The target was a nucleoside diphosphate kinase from unclassified viruses.

Target sequence: MNQRTFALVKSGAVSRGSVPRILDIIRAGGLEIVREEAVVPLSLDVAKQLYCGKEDMPYWTILMVSVTGSSGVYAMVLEGPDAVKKWRAMMGASKCDGSPTWRDTIRGRFGGPGEADNAVHGSDSPEAAEREIELFFPCVKH

Starting nanobody, numbered sequentially along the chain: EVQLVESGGGLVQAGGSLRLSCVASGITISSILMAWYRQPPGNERDWVATILRELTWYADSVKGRFTVSRDNAKNTLYLQMNSLEPEDTATYYCWDSRTFIWGQGTLVTVSS

Co-folded model of the target and the binder:
Amino acid sequence: MNQRTFALVKSGAVSRGSVPRILDIIRAGGLEIVREEAVVPLSLDVAKQLYCGKEDMPYWTILMVSVTGSSGVYAMVLEGPDAVKKWRAMMGASKCDGSPTWRDTIRGRFGGPGEADNAVHGSDSPEAAEREIELFFPCVKH
Amino acid sequence: EVQLVESGGGLVQAGGSLRLSCVASGITISSILMAWYRQPPGNERDWVATILRELTWYADSVKGRFTVSRDNAKNTLYLQMNSLEPEDTATYYCWDSRTFIWGQGTLVTVSS
């Protein structure tokens, strides 16, 4: 049980004081928070590196806005079996998908009205998790 | 008024089984993350098991022995505990991710 993933509470949710509730949900999901740090604010340069490879996507500007607000972000390393998949399941879909269960996901509960304000980020693969962890926590080896 | 009420605890011999229930009122639990925790005497509350929709997760210490499940029609969360060991002795609590409240707990005592 040693899979790790990167998790981020985005600027909108941070500004609304949602971090403690999100951490409670993470812990209740059986994931251990092994690193955590507030980054206030996240620089545009680091934001571009976080979303490296998505520069040509139509939602690129939305991604940059979502993490560069003045309240900053809350960065974490989560650890547990299948941590990448578990965290993404807890996050929910990026936008309302019409299902009645979406409103109970972290994104449905803690997101704001705009597409840029969807509460949280999670690595989409173990390979992405390693890169993203290194970006925010470069001295993690023990 | 939101309430979580645990029941089903009691005294059981090692190797035995119990099924705990957590009846929720004031909220619908069918699609939210629900968890079981336990607090051994004199210790901190430890995570035991989680259910989110159809996904379940377990602490290593109970994996293969405990099963979390949910009956949506009864708005009730269950914990089936098999092959109980003395270290499973604890007060067991349910928790809901919508309101972040705890039940009052149900005591499980496993004798050797």
């Amino acid at each position: 049980m040693n899979q790790r993933t990167f998790a981020l509470v985005k600027s909108g949710a941070v500004s609304r004081g949602s971090v403690p509730r999100i951490l409670d949900i993470i812990r209740a999901g059986g994931l251990e928070i092994v690193r955590e740090e507030a980054v206030v604010p996240l620089s545009l340069d680091v934001a571009k590196q976080l979303y490296c490879g998505k520069e040509d996507m139509p939602y690129w500007t939305i991604l940059m806005v979502s993490v560069t607000g003045s309240s900053g972000v809350y960065a974490m390393v989560l650890e547990g079996p299948d941590a990448v998949k578990k965290w993404r399941a807890m996050m929910g879909a990026s936008k309302c998908d019409g299902s009645p269960t979406w409103r109970d996901t972290i994104r449905g509960r803690f997101g704001g009205p705009g597409e840029a304000d969807n509460a949280v980020h999670g690595s989409d693969s173990p390979e992405a998790a390693e890169r993203e962890i290194e970006l925010f926590f470069p001295c993690v080896k023990h | 008024e939101v309430q979580l009420v645990e029941s089903g605890g009691g005294l059981v011999q090692a190797g035995g089984s119990l099924r705990l229930s957590c009846v929720a009122s004031g909220i619908t639990i069918s699609s939210i993350l629900m968890a079981w925790y336990r607090q051994p005497p004199g210790n901190e509350r430890d995570w035991v098991a989680t259910i989110l929709r159809e996904l379940t997760w377990y602490a290593d210490s109970v994996k293969g022995r405990f099963t979390v499940s949910r009956d949506n029609a009864k708005n009730t969360l269950y914990l089936q505990m098999n092959s109980l060991e003395p270290e499973d002795t604890a007060t067991y609590y349910c928790w809901d991710s919508r309101t972040f409240i705890w039940g009052q707990g149900t005591l499980v005592t496993v004798s050797s």

All structures and binding effects described here were predicted by computation, and none was measured at the bench.

Round 1 changed the binder's Leu33 to Tyr in CDR1, which was computed to be unfavorable. The leucine had rested against target Ala28 and Met90, whereas the tyrosine variant could not be placed on the target with confidence. A larger ring with a polar tip may have fitted poorly against these nonpolar side chains. The starting design remained the running best.

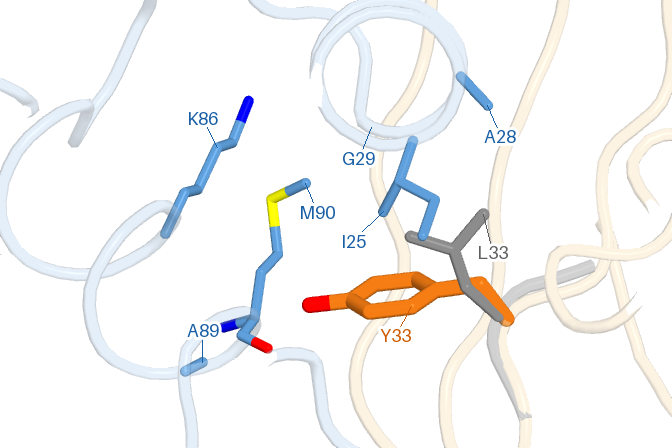
Leu33 to Tyr, laid onto the earlier pose, with the old side chain in gray, the new one in orange and target residues, including Ala28 and Met90, in blue. These views use one predicted model apiece and draw its polar contacts as dashes; the text goes by what most predictions agree on, which may be fewer bonds.

In round 2, Arg53 to Gly in CDR2 was computed to be strongly favorable. The arginine had only grazed target Ala89, Thr101 and Thr105, and the glycine made no lasting contact, so contacts at this position did not explain the gain. Removing a long, charged side chain with no good partner may have helped, or glycine may have let the loop settle differently. This variant became the running best.

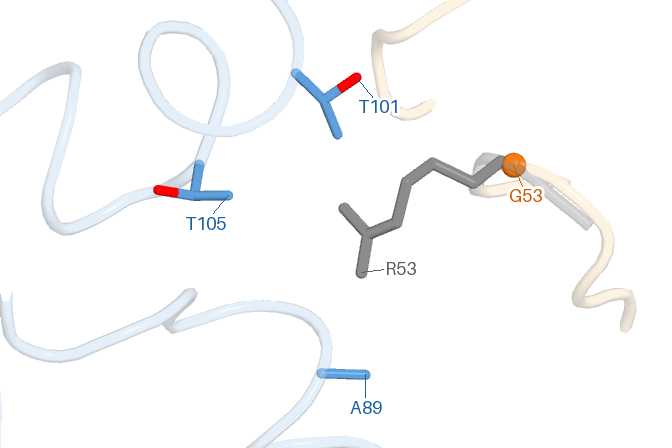
Arg53 to Gly, with target Ala89, Thr101 and Thr105.

Round 3 tried Ser31 to Lys in CDR1, and the computed effect was strongly unfavorable. The serine had formed a hydrogen bond with target Asp104. Although lysine can pair with aspartate, no reliable pose emerged, suggesting that the short reach of the hydroxyl suited this spot better than a positive charge on a long chain. Ser31 was kept.

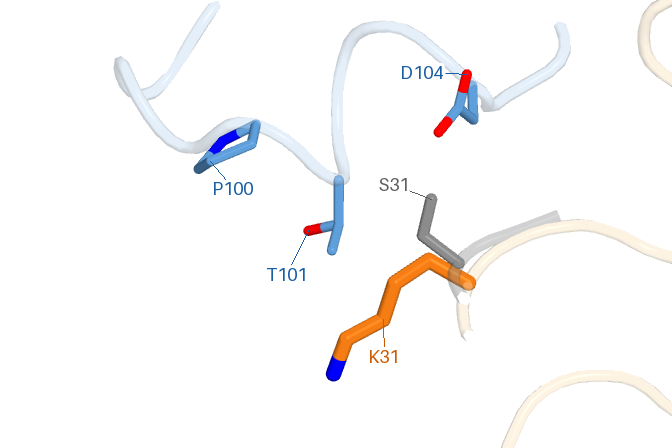
Ser31 to Lys, with target Pro100, Thr101 and Asp104.

Thr50 to Lys in CDR2, the substitution in round 4, was computed to be highly unfavorable. The threonine had hydrogen-bonded to the backbone of target Ala28 and lain against Gly29. With lysine the complex became uncertain, perhaps because a site so close to the target's main chain left little room for a long, charged residue. The change was dropped.

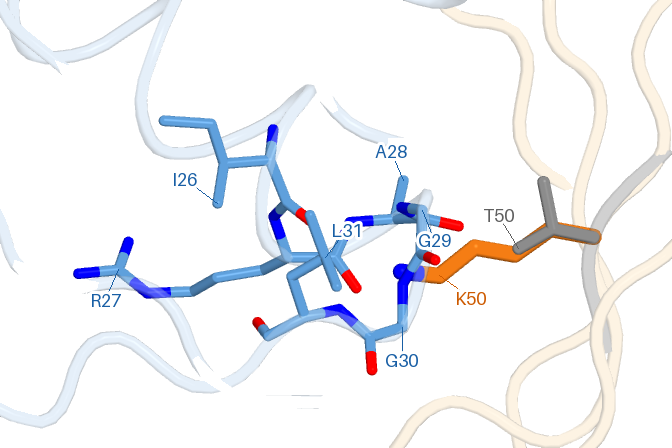
Thr50 to Lys, laid onto the earlier pose, with target residues Ile26 through Leu31.

Round 5 changed Trp57 to Phe in CDR2, with a strongly unfavorable computed result. In the running best, the tryptophan touched target Gly29, Lys86 and Met90 and made a hydrogen bond to the Gly29 backbone. The variant had no dependable placement. Phenylalanine is aromatic too, but it is smaller and lacks the indole NH, and either loss could have mattered. Trp57 stayed.

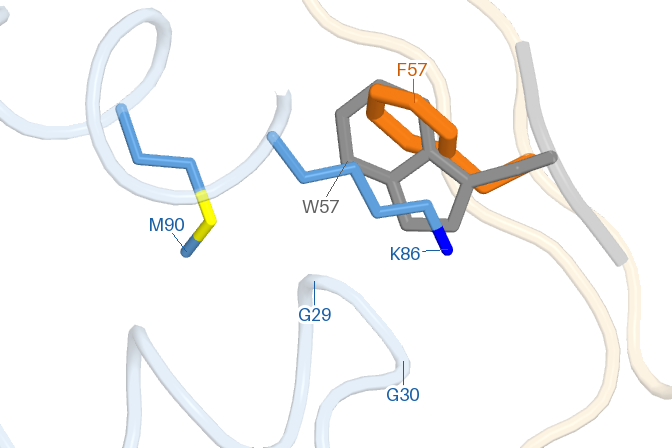
Trp57 to Phe, with target Gly29, Gly30, Lys86 and Met90.

In round 6, Ser97 to Thr in CDR3 was computed to be very unfavorable. The serine had used its backbone to hydrogen-bond with target Arg109, a bond that threonine could in principle also make. Yet the variant gave no trustworthy pose. The extra methyl group may have crowded the site or shifted the loop, and serine was retained.

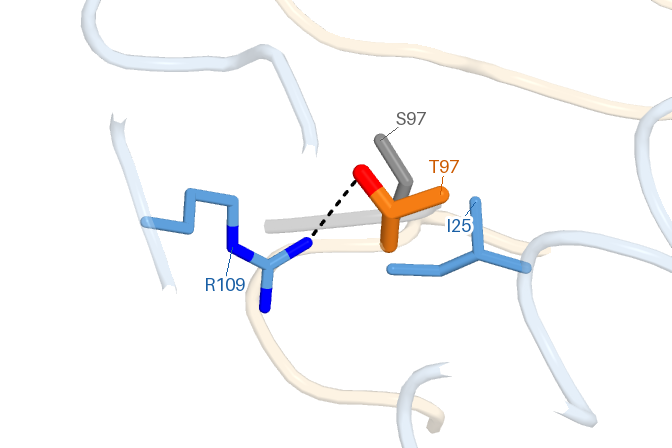
Ser97 to Thr, with target Ile25 and Arg109.

Round 7 introduced Leu52 to Met in CDR2, which was computed to be favorable. Both side chains lay against target Ala89 and Met90, while elsewhere the binder's Thr50 lost its contact with target Gly29. Since position 52 kept the same partners, the gain may have come from the longer, more flexible methionine fitting this nonpolar patch more closely. Met52 joined Gly53 in the running best.

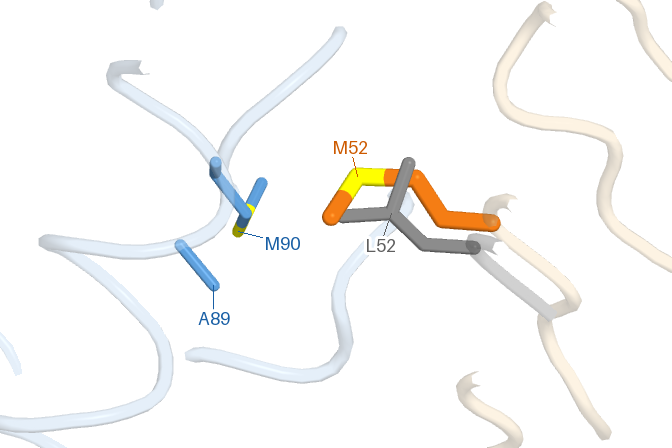
Leu52 to Met, with target Ala89 and Met90.

Met52 to Thr followed in round 8 and was computed to be strongly unfavorable. Where methionine had covered target Ala89 and Met90, threonine left the binder without a well-defined pose. Being short, polar and branched near the backbone, it was probably unable to cover the same surface. The running best kept Met52.

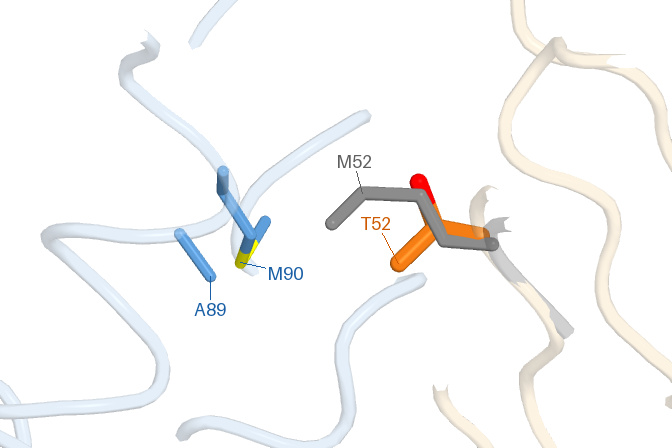
Met52 to Thr, with target Ala89 and Met90.

For round 9, the substitution was Thr50 to Pro, and its computed effect was highly unfavorable. The threonine had still been hydrogen-bonded to the backbone of target Ala28, and the proline variant could not be positioned reliably. Proline has no hydroxyl to offer that bond, and its ring may also have distorted the strand at the start of CDR2. It was not carried forward.

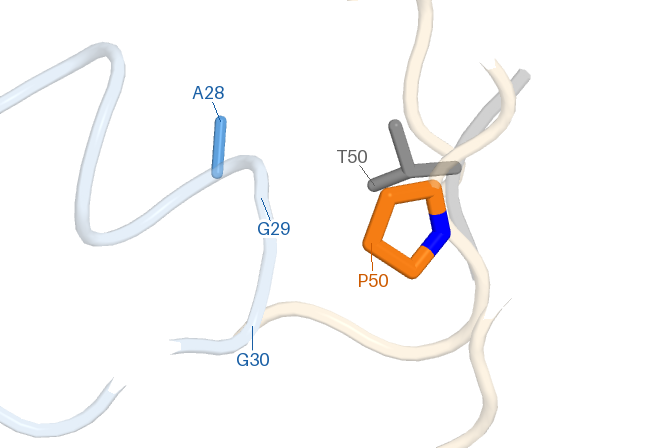
Thr50 to Pro, with target Ala28, Gly29 and Gly30.

Round 10 tested Met52 to Val, which was computed to be strongly unfavorable. Methionine's contacts with target Ala89 and Met90 disappeared, and valine found no stable partner. Three other binder residues gained contacts, Leu33 with target Met90, Ala35 with target Ala28 and Thr50 with target Gly29, but these did not compensate. Taken with the threonine result, this suggested that position 52 needed the reach of leucine or methionine, and that being nonpolar was not enough. Met52 again stayed.

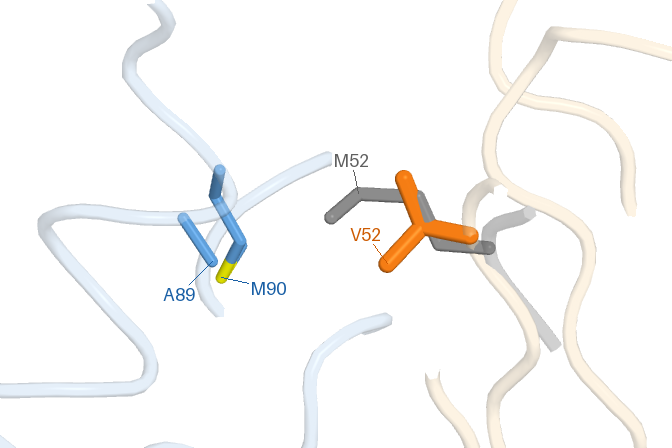
Met52 to Val, with target Ala89 and Met90.

In round 11, Thr56 to Ile in CDR2 was computed to be favorable. Neither residue made persistent contact with the target, so the contacts offered no explanation. An indirect effect, such as steadying the strand that carried the neighboring Trp57, was possible but not shown. The running best now held Met52, Gly53 and Ile56.

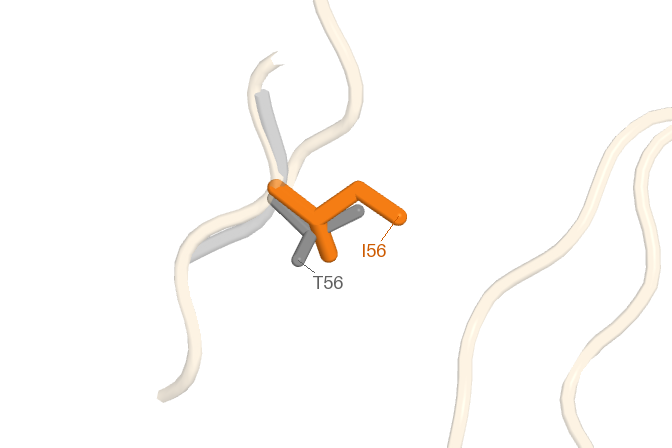
Thr56 to Ile, with no target residue near enough to be drawn.

Round 12 changed Thr50 to Met, and the computed outcome was very unfavorable. The hydrogen bond to the backbone of target Ala28 was lost, and the binder adopted a different pose, in which the methionine met target Val14, Gly17, Val19 and Pro20. Lysine, proline and methionine had all fared badly here, consistent with a need for a compact side chain able to donate a hydrogen bond. Thr50 was kept.

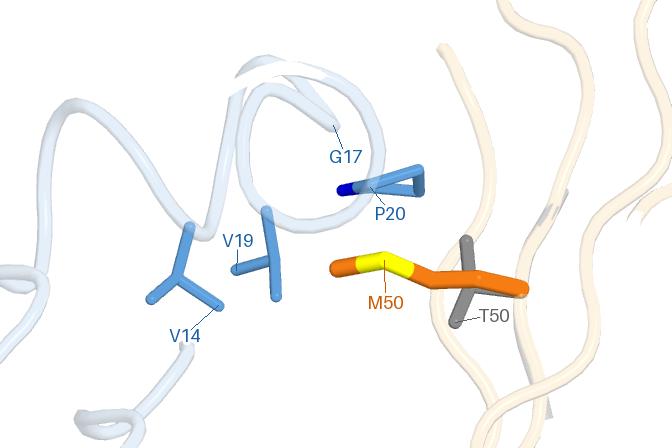
Thr50 to Met, with the old binder laid onto the new pose beside target Val14, Gly17, Val19 and Pro20.

Thr99 to Ser in CDR3, tried in round 13, was computed to be roughly neutral. Neither side chain engaged the target consistently, and removing a methyl group while keeping the hydroxyl apparently mattered little at such a position. The running best was left as it was, with Thr99.

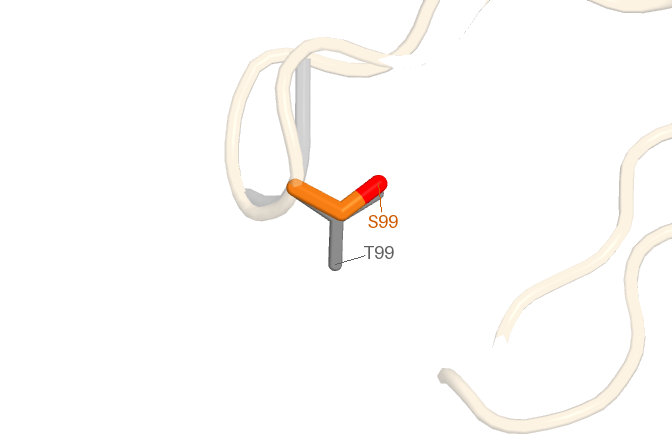
Thr99 to Ser, with no target residue close enough to appear.

In round 14, Trp95 to Met in CDR3 was computed to be strongly unfavorable. The tryptophan had spread across Asp24, Ile25 and Ala28 on one target helix, and no credible pose was found with methionine. A slim, flexible chain probably could not stand in for the broad, rigid indole, even though both are hydrophobic. Trp95 remained.

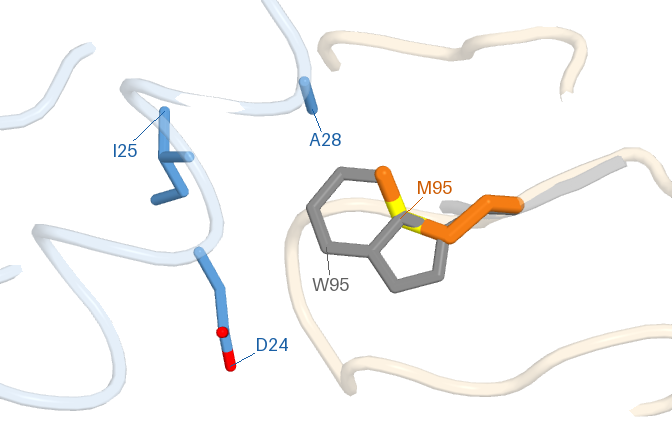
Trp95 to Met, laid onto the earlier pose, with target Asp24, Ile25 and Ala28.

Round 15 took the binder's Phe100 to Glu in CDR3, with a highly unfavorable computed effect. The ring had lain against target Arg21, Asp24 and Ile25. Glutamate formed a salt bridge with Arg21 and still touched Asp24, but it lost Ile25 and brought its negative charge close to that of Asp24. The binder's Thr50 also regained contact with target Gly29. Charge repulsion and the missing ring probably outweighed the new salt bridge, and Phe100 was retained.

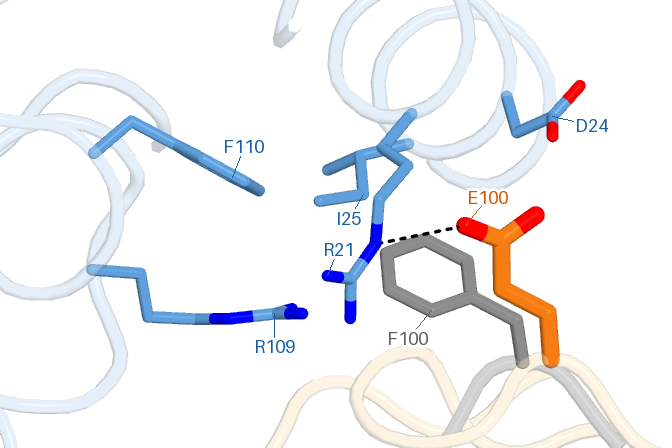
Phe100 to Glu, with target Arg21, Asp24, Ile25, Arg109 and Phe110.

Ser97 to Lys, in round 16, was computed to be very unfavorable. The running best had a hydrogen bond from the serine's backbone to target Arg109, whereas the variant's placement was uncertain. Lysine could have been repelled by that arginine, but uncharged threonine had also done poorly, so limited room was the simpler inference for both. Ser97 stayed.

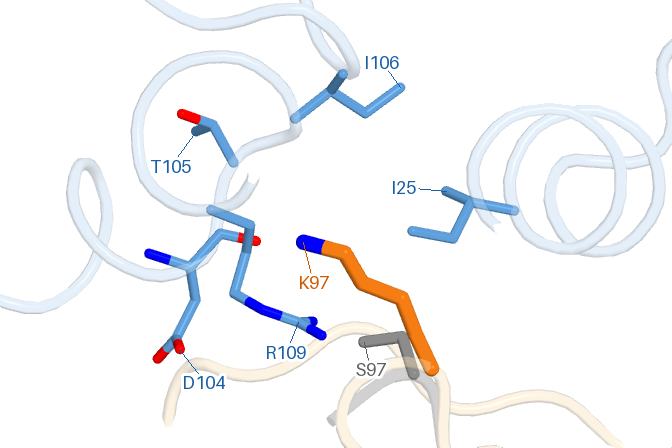
Ser97 to Lys, laid onto the earlier pose, with target residues including Ile25, Asp104 and Arg109.

Round 17 changed Phe100 to Gly, which was computed to be strongly unfavorable. Glycine left no side chain to cover target Arg21, Asp24 and Ile25, and no convincing complex emerged. Because this substitution added no charge, it supported the idea that losing the ring was costly in itself. It was discarded.

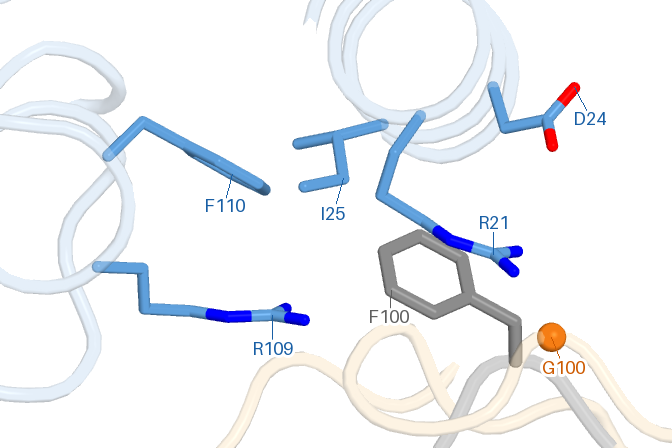
Phe100 to Gly, with target Arg21, Asp24, Ile25, Arg109 and Phe110.

In round 18, Ile32 to Lys in CDR1 gave a highly unfavorable computed result. The isoleucine had leaned against target Asp104, and the lysine variant had no reliable pose despite offering an opposite charge. The branched, nonpolar side chain may have helped to shape CDR1 as well as touching the target. Ile32 was kept.

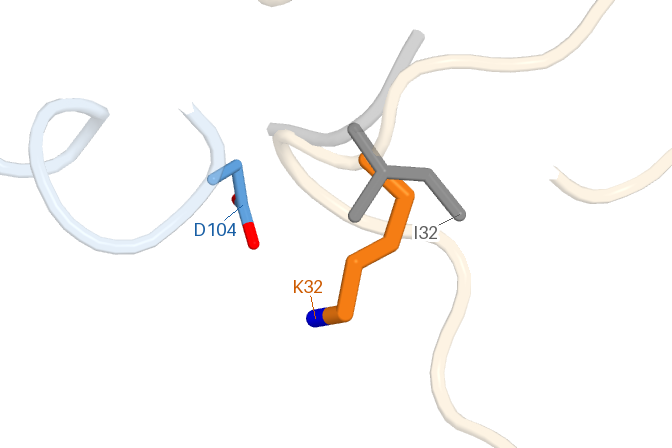
Ile32 to Lys, with target Asp104.

The best design overall came from round 11 and carried Leu52 to Met, Arg53 to Gly and Thr56 to Ile, all in CDR2. It was computed to be far more favorable than the starting nanobody, and its interface was predicted with confidence.

Final sequence: EVQLVESGGGLVQAGGSLRLSCVASGITISSILMAWYRQPPGNERDWVATIMGELIWYADSVKGRFTVSRDNAKNTLYLQMNSLEPEDTATYYCWDSRTFIWGQGTLVTVSS

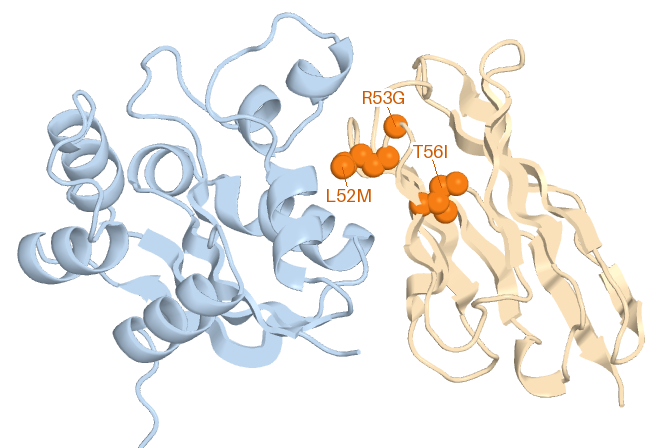
The whole final complex, with the target in pale blue, the binder in pale orange and the side chains that differ from the start as orange spheres.

The predictions favored a binder that covered the target's helical surface with broad aromatic side chains. Binder Trp95 and Phe100 lay along target Arg21, Asp24, Ile25 and Ala28, while binder Trp57 spanned target Gly29, Lys86 and Met90. Against target Ala89 and Met90, position 52 did best with a long nonpolar side chain, methionine ahead of leucine. Leucine was preferred to tyrosine at position 33, beside target Ala28, and isoleucine to lysine at position 32, beside target Asp104.

Small residues were favored at three hydrogen-bonding sites: Ser31 to target Asp104, Thr50 to the backbone of target Ala28, and Ser97 through its own backbone to target Arg109. The binder's framework Trp47 also engaged target Ala28 through Gly30, and its Arg98 formed a salt bridge with target Asp104, though neither was varied. Glycine at 53 and isoleucine at 56 improved predicted binding without lasting target contacts of their own.

The predictions argued against shrinking the aromatic side chains, putting a short, branched residue at 52, enlarging Ser97, or replacing Thr50 with proline or a long side chain. They also disfavored every new charge tried at the interface, even where the target offered an opposite charge nearby.